# Reshaping a nanobody against a bacterial DinB family protein

Let's begin with a nanobody whose CDR3 lies against the helices of its target, a bacterial DinB family protein, while CDR1 and CDR2 meet the neighbouring loops.

Target: MASPQTPLELIAGQLDWANTNINNNLDFIPDDKLDWKPAPEAKSVLEIINHAAATVNMFTLVAAGKPQTQLVPVTNREDAKALVTQIVGAHKEAIKNLDPSELGKMVELPIGPAPLSMVAGIPVVELVNHHGQITYIQTLLGDTQSHLVLG

Starting nanobody: DVQLVESGGGLVQPGGSLRLSCAASGRTSSIILMGWFRQAPGKAREFVVAITRRGVTYDAVSLEGRFTISRDNAKNTVYLQINSLRPEDTAVYYCASVDRRNSWILQLPDDATYWGQGTLVTVSS

The two are predicted to dock like this:
């Protein structure tokens, strides 16, 4: 039973959950299937990881008030795991430094202005969504076991 | 549907400059990003720059600021200014755009919803 969390502490914990589970599920995708696309229009596991990391990085830099940069795409399991851990760590650091009184402040996103609280939290949604896509690919490859790490 | 039409490609000398244009037409109201990729012979299509509707830009790290994107919202057109051209910049340059339902970023080829036909830039040796 945890004591009440601040919104930013809750987000940080959810980012940790996403990092743990994405990293764990990557170990259950065969090496020769990391590039496999379920359909011509679908993303492979590596494409999903690179997309998710780039999206989270964009939100991190908005939260930090820093200029946008591009991440270098990863091409293997070890680098994919490290990249997810890196972008989760960077986002946690960026939101740790936010002034809670400024969470209602409007900042610019590609979809338009949004409150800083949304910028802080959307990376959780992004990572959980893409974790789901990875687990679906795992199922398509014949592994029907849950590999979730709870708690 | 959205159509993207590039123009402005051609043959240039090393050290020269070129300005590419990409005009968007059709159902553009949900397009949140436009940008440029390029594909050199035998290589994968790679990200160059992108810009949001409100003017925030994203640049490829490896291009060191030689590529500048701008936009004219009244014309639904983006421009790519390429300075200090080098032989390795020789490529087909593709305009790309993102529908908000497809992606929030434009940095990887599979982020793009719509592509133009491409315009060739050749930098003579």
């Amino acid at each position: 039973m945890a004591s009440p969390q601040t919104p930013l502490e809750l987000i940080a914990g959810q980012l940790d959950w996403a990092n743990t589970n994405i990293n764990n599920n990557l170990d259950f995708i065969p090496d020769d299937k990391l590039d496999w696309k379920p359909a011509p229009e679908a993303k492979s596991v590596l494409e999903i990881i690179n997309h998710a990391a780039a999206t989270v990085n964009m939100f991190t830099l908005v939260a930090a008030g820093k200029p946008q940069t591009q991440l270098v795409p990863v091409t293997n399991r070890e680098d994919a795991k490290a990249l997810v851990t890196q972008i989760v760590g960077a986002h946690k650091e960026a939101i740790k430094n936010l002034d809670p009184s400024e969470l209602g402040k409007m900042v610019e996103l590609p979809i338009g202005p949004a409150p800083l609280s949304m910028v802080a939290g959307i990376p959780v949604v992004e990572l959980v969504n893409h974790h789901g896509q990875i687990t679906y690919i795992q199922t398509l490859l014949g592994d029907t076991q849950s590999h979730l790490v709870l708690g | 549907d959205v159509q993207l039409v590039e123009s402005g490609g051609g043959l240039v000398q090393p050290g020269g400059s070129l300005r590419l244009s990409c005009a968007a037409s059709g159902r553009t109201s949900s397009i949140i990003l436009m940008g440029w990729f390029r594909q050199a012979p035998g290589k994968a299509r790679e990200f160059v720059v992108a810009i949001t509707r409100r003017g925030v830009t994203y640049d490829a790290v490896s291009l060191e600021g030689r590529f500048t994107i701008s936009r004219d919202n009244a014309k639904n057109t983006v421009y790519l200014q390429i300075n200090s051209l080098r032989p390795e910049d020789t490529a087909v340059y593709y305009c790309a755009s993102v529908d908000r339902r497809n992606s929030w970023i434009l940095q990887l080829p599979d982020d793009a919803t719509y592509w133009g036909q491409g315009t060739l830039v050749t930098v003579s040796s």

Every structure here is computed, and every verdict on binding is a prediction rather than a measurement. Numbering runs sequentially along each chain, without an antibody scheme.

On the helices, binder Trp104 touches target Phe59, and binder Ile105 rests on target Ala54, Thr55 and Met58. Binder Ile32, Leu33 and Thr52 gather around target Pro110. This design is our first lead.

## Mutant 1

We start with Asn102→Asp/Trp104→Gly. The asparagine has no steady partner; the tryptophan touches target Phe59 and Ile111.

The predicted hold on the target loosens sharply. No reliable pose emerges. Losing a large ring from a hydrophobic surface is the likely cause, though the added charge may contribute.

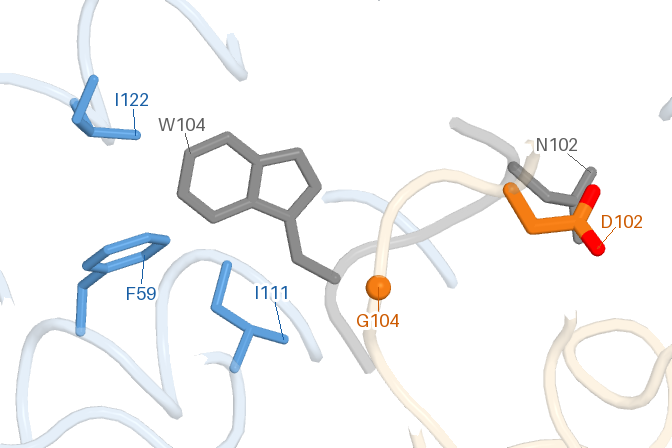
Trp104→Gly and Asn102→Asp near target Phe59, Ile111 and Ile122, with old side chains gray, new ones orange and target residues blue. In every panel, a dashed line is a polar contact in that particular model; a bond that most other predictions lack is treated as absent in the text.

## Mutant 2

Next is Leu33→Phe/Thr52→Ser. Both old residues lean on target Pro110.

This binder is predicted to bind more tightly and becomes the current lead. Its Phe33 reaches target Ile111, while its Ser52 stays against Pro110 and hydrogen-bonds to that residue's backbone. Either the broader ring or the new bond could explain the gain.

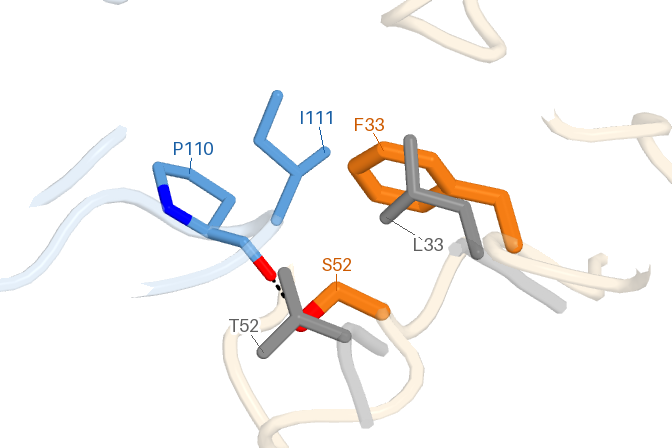
Leu33→Phe and Thr52→Ser beside target Pro110 and Ile111.

## Mutant 3

Tyr58→Leu replaces a CDR2 ring lying against target Gln68.

Computed affinity is essentially unchanged, so we keep the tyrosine. Leucine touches target Gln68 and Thr69, suggesting that this spot needs no aromatic ring.

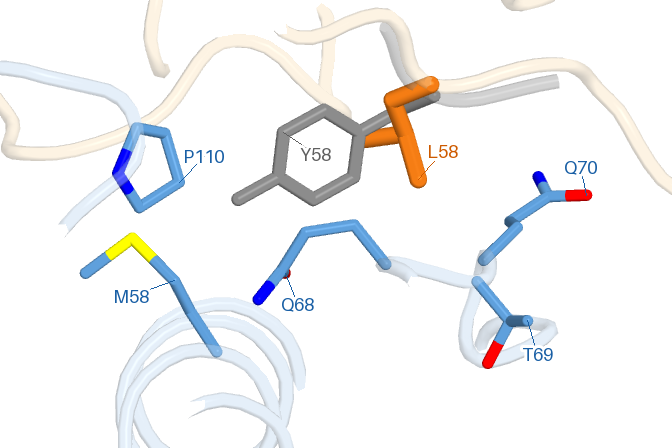
Tyr58→Leu near target Gln68, Thr69 and Gln70.

## Mutant 4

Now take Gln107→Asp/Asp110→Lys. The glutamine touches target Gln70 and hydrogen-bonds to the Leu71 backbone. The aspartate forms a salt bridge and a backbone hydrogen bond with target Lys43, but sits against the like-charged Glu47.

Relative to the current lead, predicted association weakens greatly. The mutant finds no dependable pose. Aspartate may be unable to replace the glutamine's bond, and lysine may repel target Lys43.

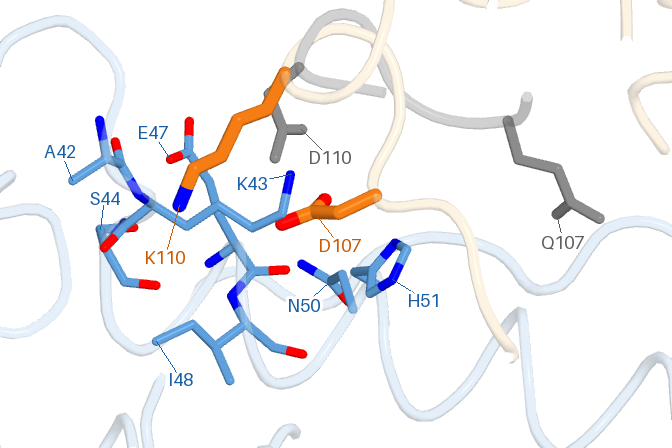
Gln107→Asp and Asp110→Lys, laid onto the earlier pose, near target Lys43, Glu47 and His51.

## Mutant 5

With Tyr58→His/Asp110→Val, we revisit the ring on target Gln68 and the acid between target Lys43 and Glu47.

The modelling says this pair strengthens binding, and it becomes the current lead. Histidine keeps the Gln68 contact, valine nestles against Lys43 and Glu47, and binder Trp104 gains target Met58. Relief of charge repulsion is possible, but neither substitution is isolated.

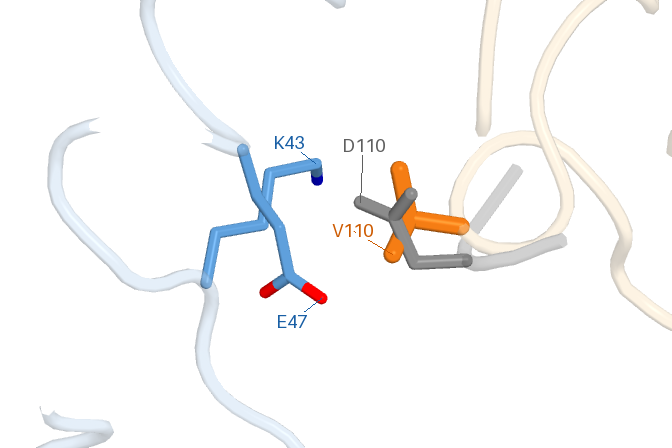
Asp110→Val beside target Lys43 and Glu47.

## Mutant 6

Asp111→His changes a CDR3 residue that hydrogen-bonds to target His51.

The modelled hold loosens, and the aspartate stays. Histidine still makes the bond, but binder Trp104 loses target Thr55 and Met58. Perhaps the bulkier ring nudges CDR3 out of place.

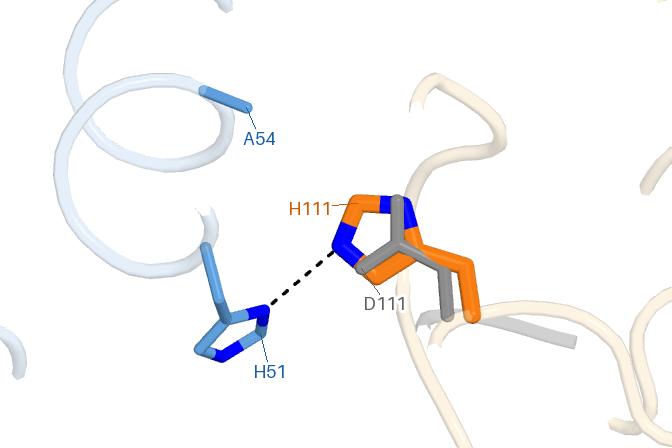
Asp111→His near target His51 and Ala54.

## Mutant 7

Consider Ser52→Trp/His58→Thr/Asp59→Tyr/Gln107→Val. The serine and glutamine bond to the target backbone at Pro110 and Leu71, respectively; the histidine touches Gln68, and the aspartate grazes Gln70.

We expect this binder to bind far less tightly. The pose shifts, both of those bonds disappear, and CDR1 loses its contacts with target Pro110 and Ile111. New backbone bonds from binder Tyr59 to target Gln68 and Gln70 apparently cannot compensate.

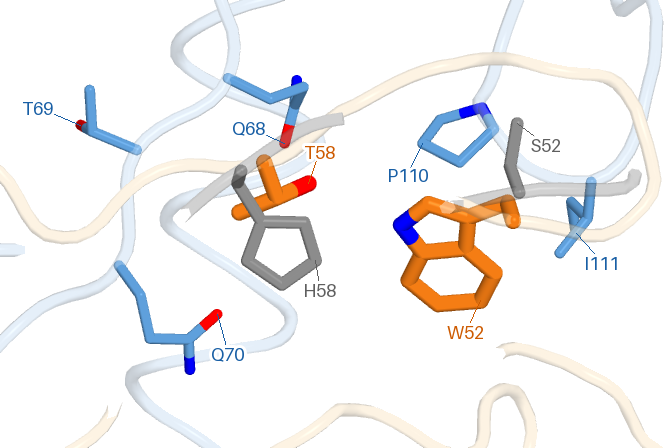
His58→Thr and Ser52→Trp near target Gln68, Gln70, Pro110 and Ile111.

## Mutant 8

In Ser52→Trp/Thr57→Ser, the old serine bonds to target Pro110, while the threonine only brushes Gln68.

The computed result is a loss in affinity. Tryptophan spreads across target Met58, Val62, Gln68 and Glu108 through Pro110, but the backbone bond goes, the pose moves, and binder Phe33 leaves target Ile111. The ring is probably too large here.

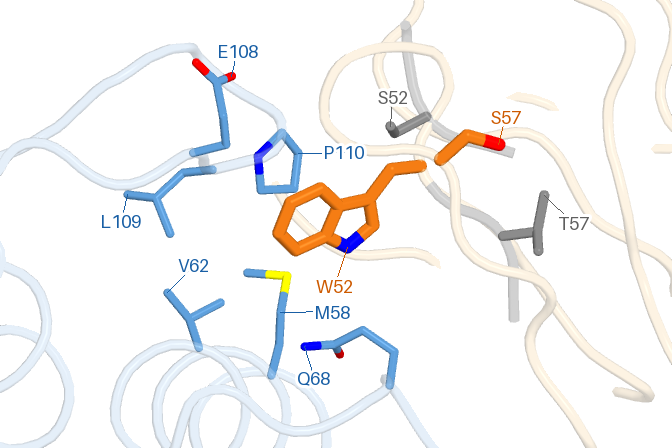
Ser52→Trp and Thr57→Ser near target Met58, Val62, Gln68 and Pro110.

## Mutant 9

Ile32→Thr alters a CDR1 side chain resting on target Ile111.

Predicted association strengthens, giving us a new lead. The smaller, more polar threonine keeps that contact, and binder Trp104 picks up target Leu109. The loops may settle more comfortably, though the contacts offer little explanation.

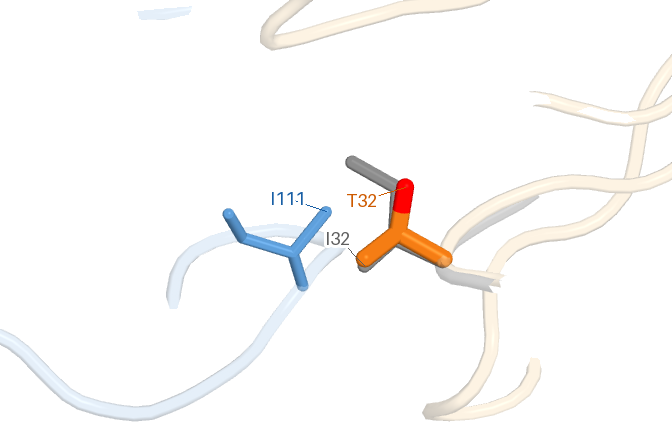
Ile32→Thr beside target Ile111.

## Mutant 10

Next comes His58→Tyr/Val110→Glu. The histidine touches target Gln68; the valine touches Lys43 and Glu47.

Going by the prediction, binding is about unchanged, and the current lead stands. Both replacements keep those partners, although glutamate brings negative charge back beside target Glu47. Charge repulsion alone therefore seems a poor explanation for mutant 5.

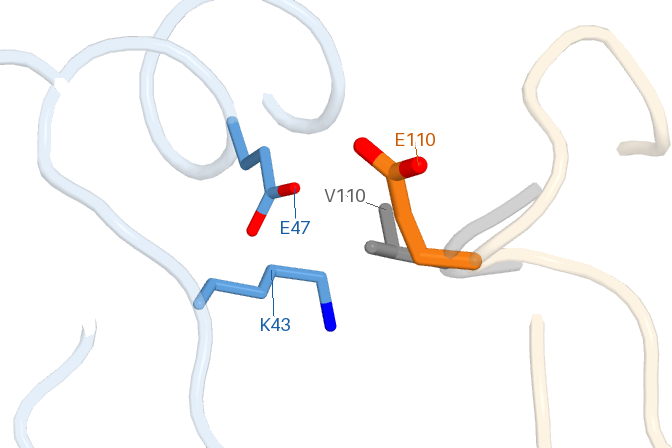
Val110→Glu beside target Lys43 and Glu47.

## Mutant 11

Here we have Ser52→Thr/Val56→Ile/Val110→Phe/Asp111→Gln. The serine bonds to target Pro110, the first valine touches Gln68 and Pro110, the second touches Lys43 and Glu47, and the aspartate bonds to His51.

The predicted hold becomes much looser. Threonine lacks the backbone bond and isoleucine loses target Gln68, though phenylalanine reaches His51 and glutamine still bonds to it. Every side chain grows, so crowding is plausible, but we cannot single one out.

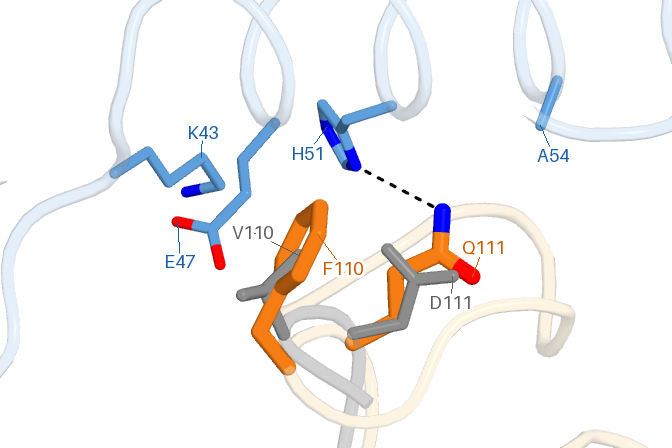
Val110→Phe and Asp111→Gln near target Lys43, Glu47 and His51.

## Mutant 12

Arg53→Trp/Gln107→Gly changes two residues bonded to the target backbone, at Ile111 and Leu71 respectively. The glutamine also touches target Ala54 and Gln70.

This mutant is predicted to bind much less tightly. Tryptophan keeps the Ile111 bond, but glycine trades the Leu71 bond for a backbone bond with Gln70, and the pose shifts. The glutamine may have been holding the loop in position.

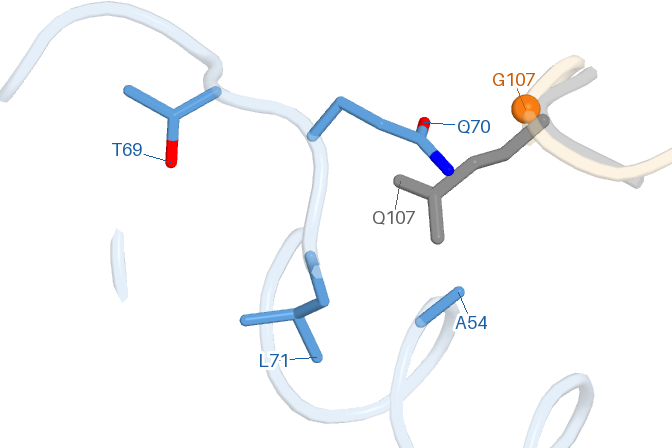
Gln107→Gly near target Ala54, Gln70 and Leu71.

## Mutant 13

Val56→Gly/Gln107→Asp replaces that same glutamine, along with the valine spanning target Gln68 and Pro110.

We see a large loss in computed affinity. Glycine has no lasting contact, and aspartate bonds to target Gln70 instead of Leu71. Lost packing and the shorter, charged side chain could both matter.

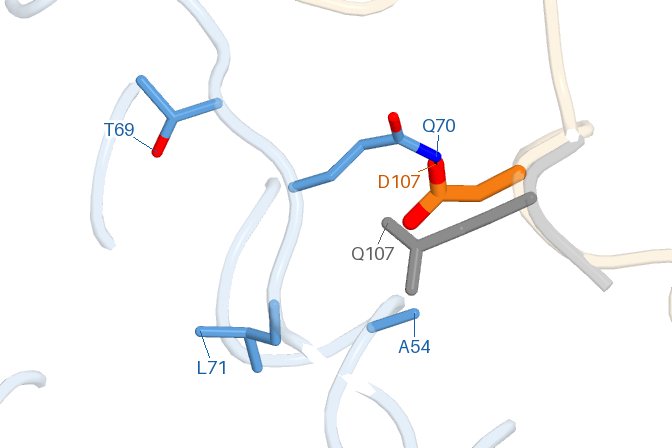
Gln107→Asp near target Ala54, Gln70 and Leu71.

## Mutant 14

Now for Phe33→Met/Trp104→Met. The phenylalanine covers target Pro110 and Ile111. The tryptophan by now touches target Thr55, Met58, Phe59, Leu109, Ile111, Met118 and Ile122.

Relative to the current lead, modelled association weakens drastically. Binder Met33 has no steady partner, and binder Met104 retains only target Phe59 and Ile111. Flexible hydrophobic chains seem poor substitutes for broad, rigid rings.

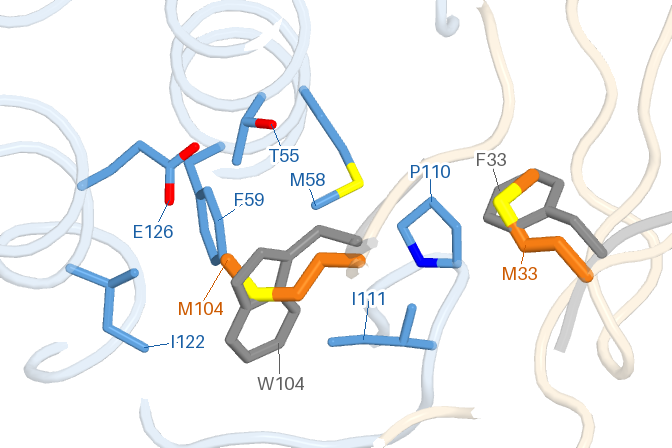
Trp104→Met and Phe33→Met near target Met58, Phe59, Pro110 and Ile111.

## Mutant 15

His58→Ser/Trp104→Ala shrinks the residue on target Gln68 and the tryptophan in that hydrophobic patch.

The prediction is that binding weakens severely. Serine still touches Gln68, whereas alanine merely skims target Met58 and Ile111. The vacated patch is the likelier cause.

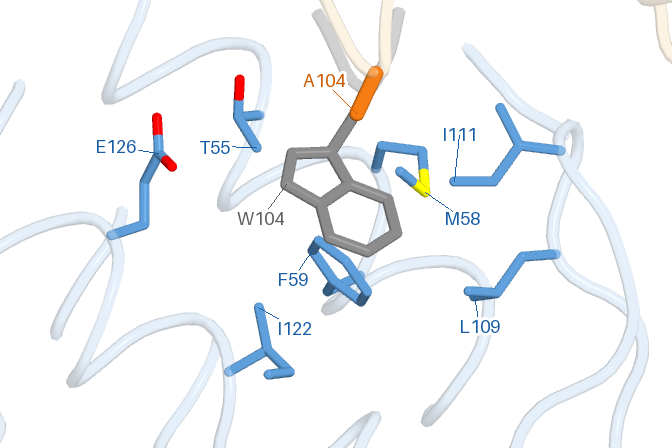
Trp104→Ala near target Met58, Phe59 and Ile111.

## Mutant 16

Take Arg54→Lys/Ser103→Ala/Ile105→Val/Ala112→Val. The arginine forms a salt bridge with target Glu108 and lies along Pro110 through Gly112. The serine grazes target His51, the isoleucine touches Ala54 and Met58, and the alanine has no regular partner.

The predicted hold tightens, making this the current lead. Lysine keeps the packing without the salt bridge, and the other replacements contact the target much as before. Binder Asp111 gains a salt bridge with target Lys43 and packs against His51. CDR3 may be better seated, but the credit belongs to the group.

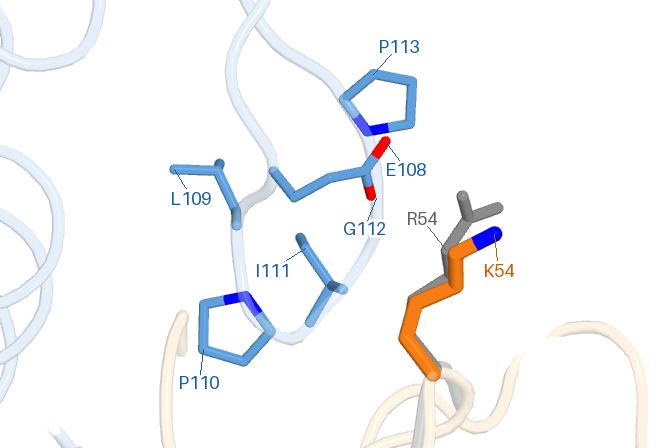
Arg54→Lys beside target Glu108, Pro110, Ile111 and Gly112.

## Mutant 17

In Phe33→Leu/Thr57→Ser, the old ring covers target Pro110 and Ile111, and the threonine lightly touches Gln68.

This binder is expected to bind far less tightly. Leucine keeps both partners, yet binder Lys54 loses them, and binder Arg53 loses its bond to target Ile111. The ring may help support CDR2, although the serine, now out of contact, could also matter.

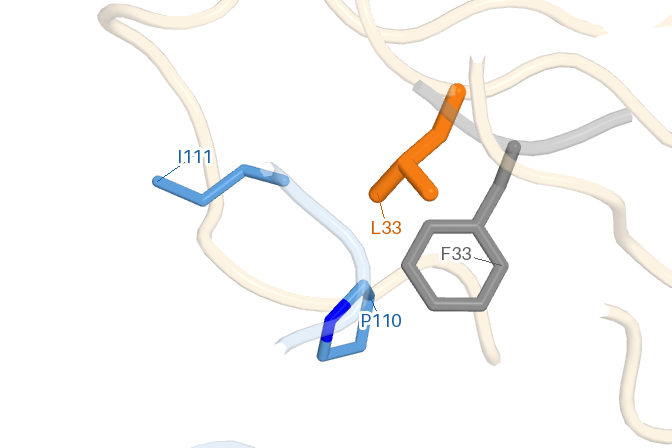
Phe33→Leu beside target Pro110 and Ile111.

## Mutant 18

Thr57→Ser alone trims the residue brushing target Gln68.

Computed affinity shows no real change, so threonine stays. Serine makes the same faint contact. This points to Phe33→Leu as the cause of the loss in mutant 17 and, less directly, to Ser52→Trp in mutant 8.

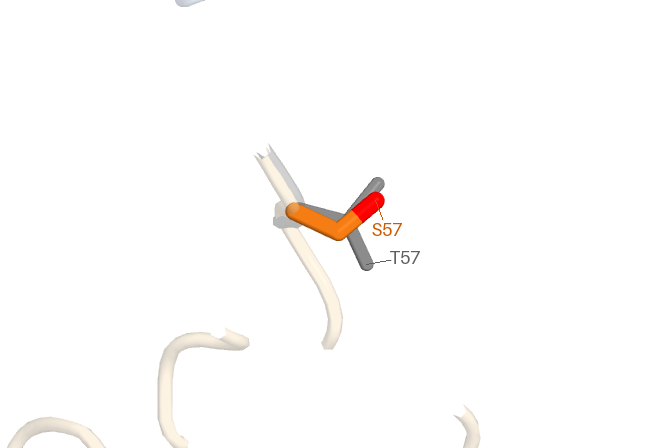
Thr57→Ser, with no target residue close enough to be drawn.

## What this target wants

The best design is mutant 16, which carries forward the substitutions of mutants 2, 5 and 9. Its modelled interface is confident, and it is predicted to bind far better than the start.

Final nanobody: DVQLVESGGGLVQPGGSLRLSCAASGRTSSITFMGWFRQAPGKAREFVVAISRKGVTHDAVSLEGRFTISRDNAKNTVYLQINSLRPEDTAVYYCASVDRRNAWVLQLPVDVTYWGQGTLVTVSS

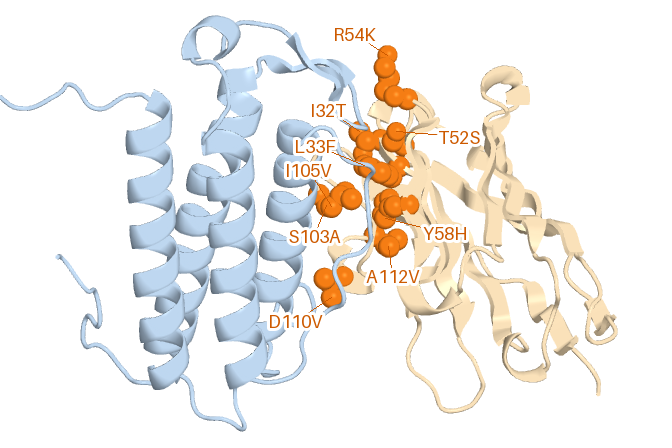
The final complex, with the target pale blue, the binder pale orange and side chains that differ from the start as orange spheres.

The predictions favor tryptophan at binder 104, filling the patch around target Met58, Phe59 and Ile111, with a compact hydrophobic neighbour at 105. Against target Pro110 and Ile111, they favor phenylalanine at binder 33, threonine at 32, a small hydrogen-bonding serine at 52 and valine at 56.

The favored polar anchors are binder Gln107, reaching the target Leu71 backbone, and binder Asp111, meeting target His51 and Lys43. Binder 58 accepts several side chains, and 110 appears to accept valine or glutamate.

The predictions argue against shrinking the rings at binder 33 and 104, adding bulk at 52 or 111, and replacing Gln107, though much of that evidence comes from combined substitutions.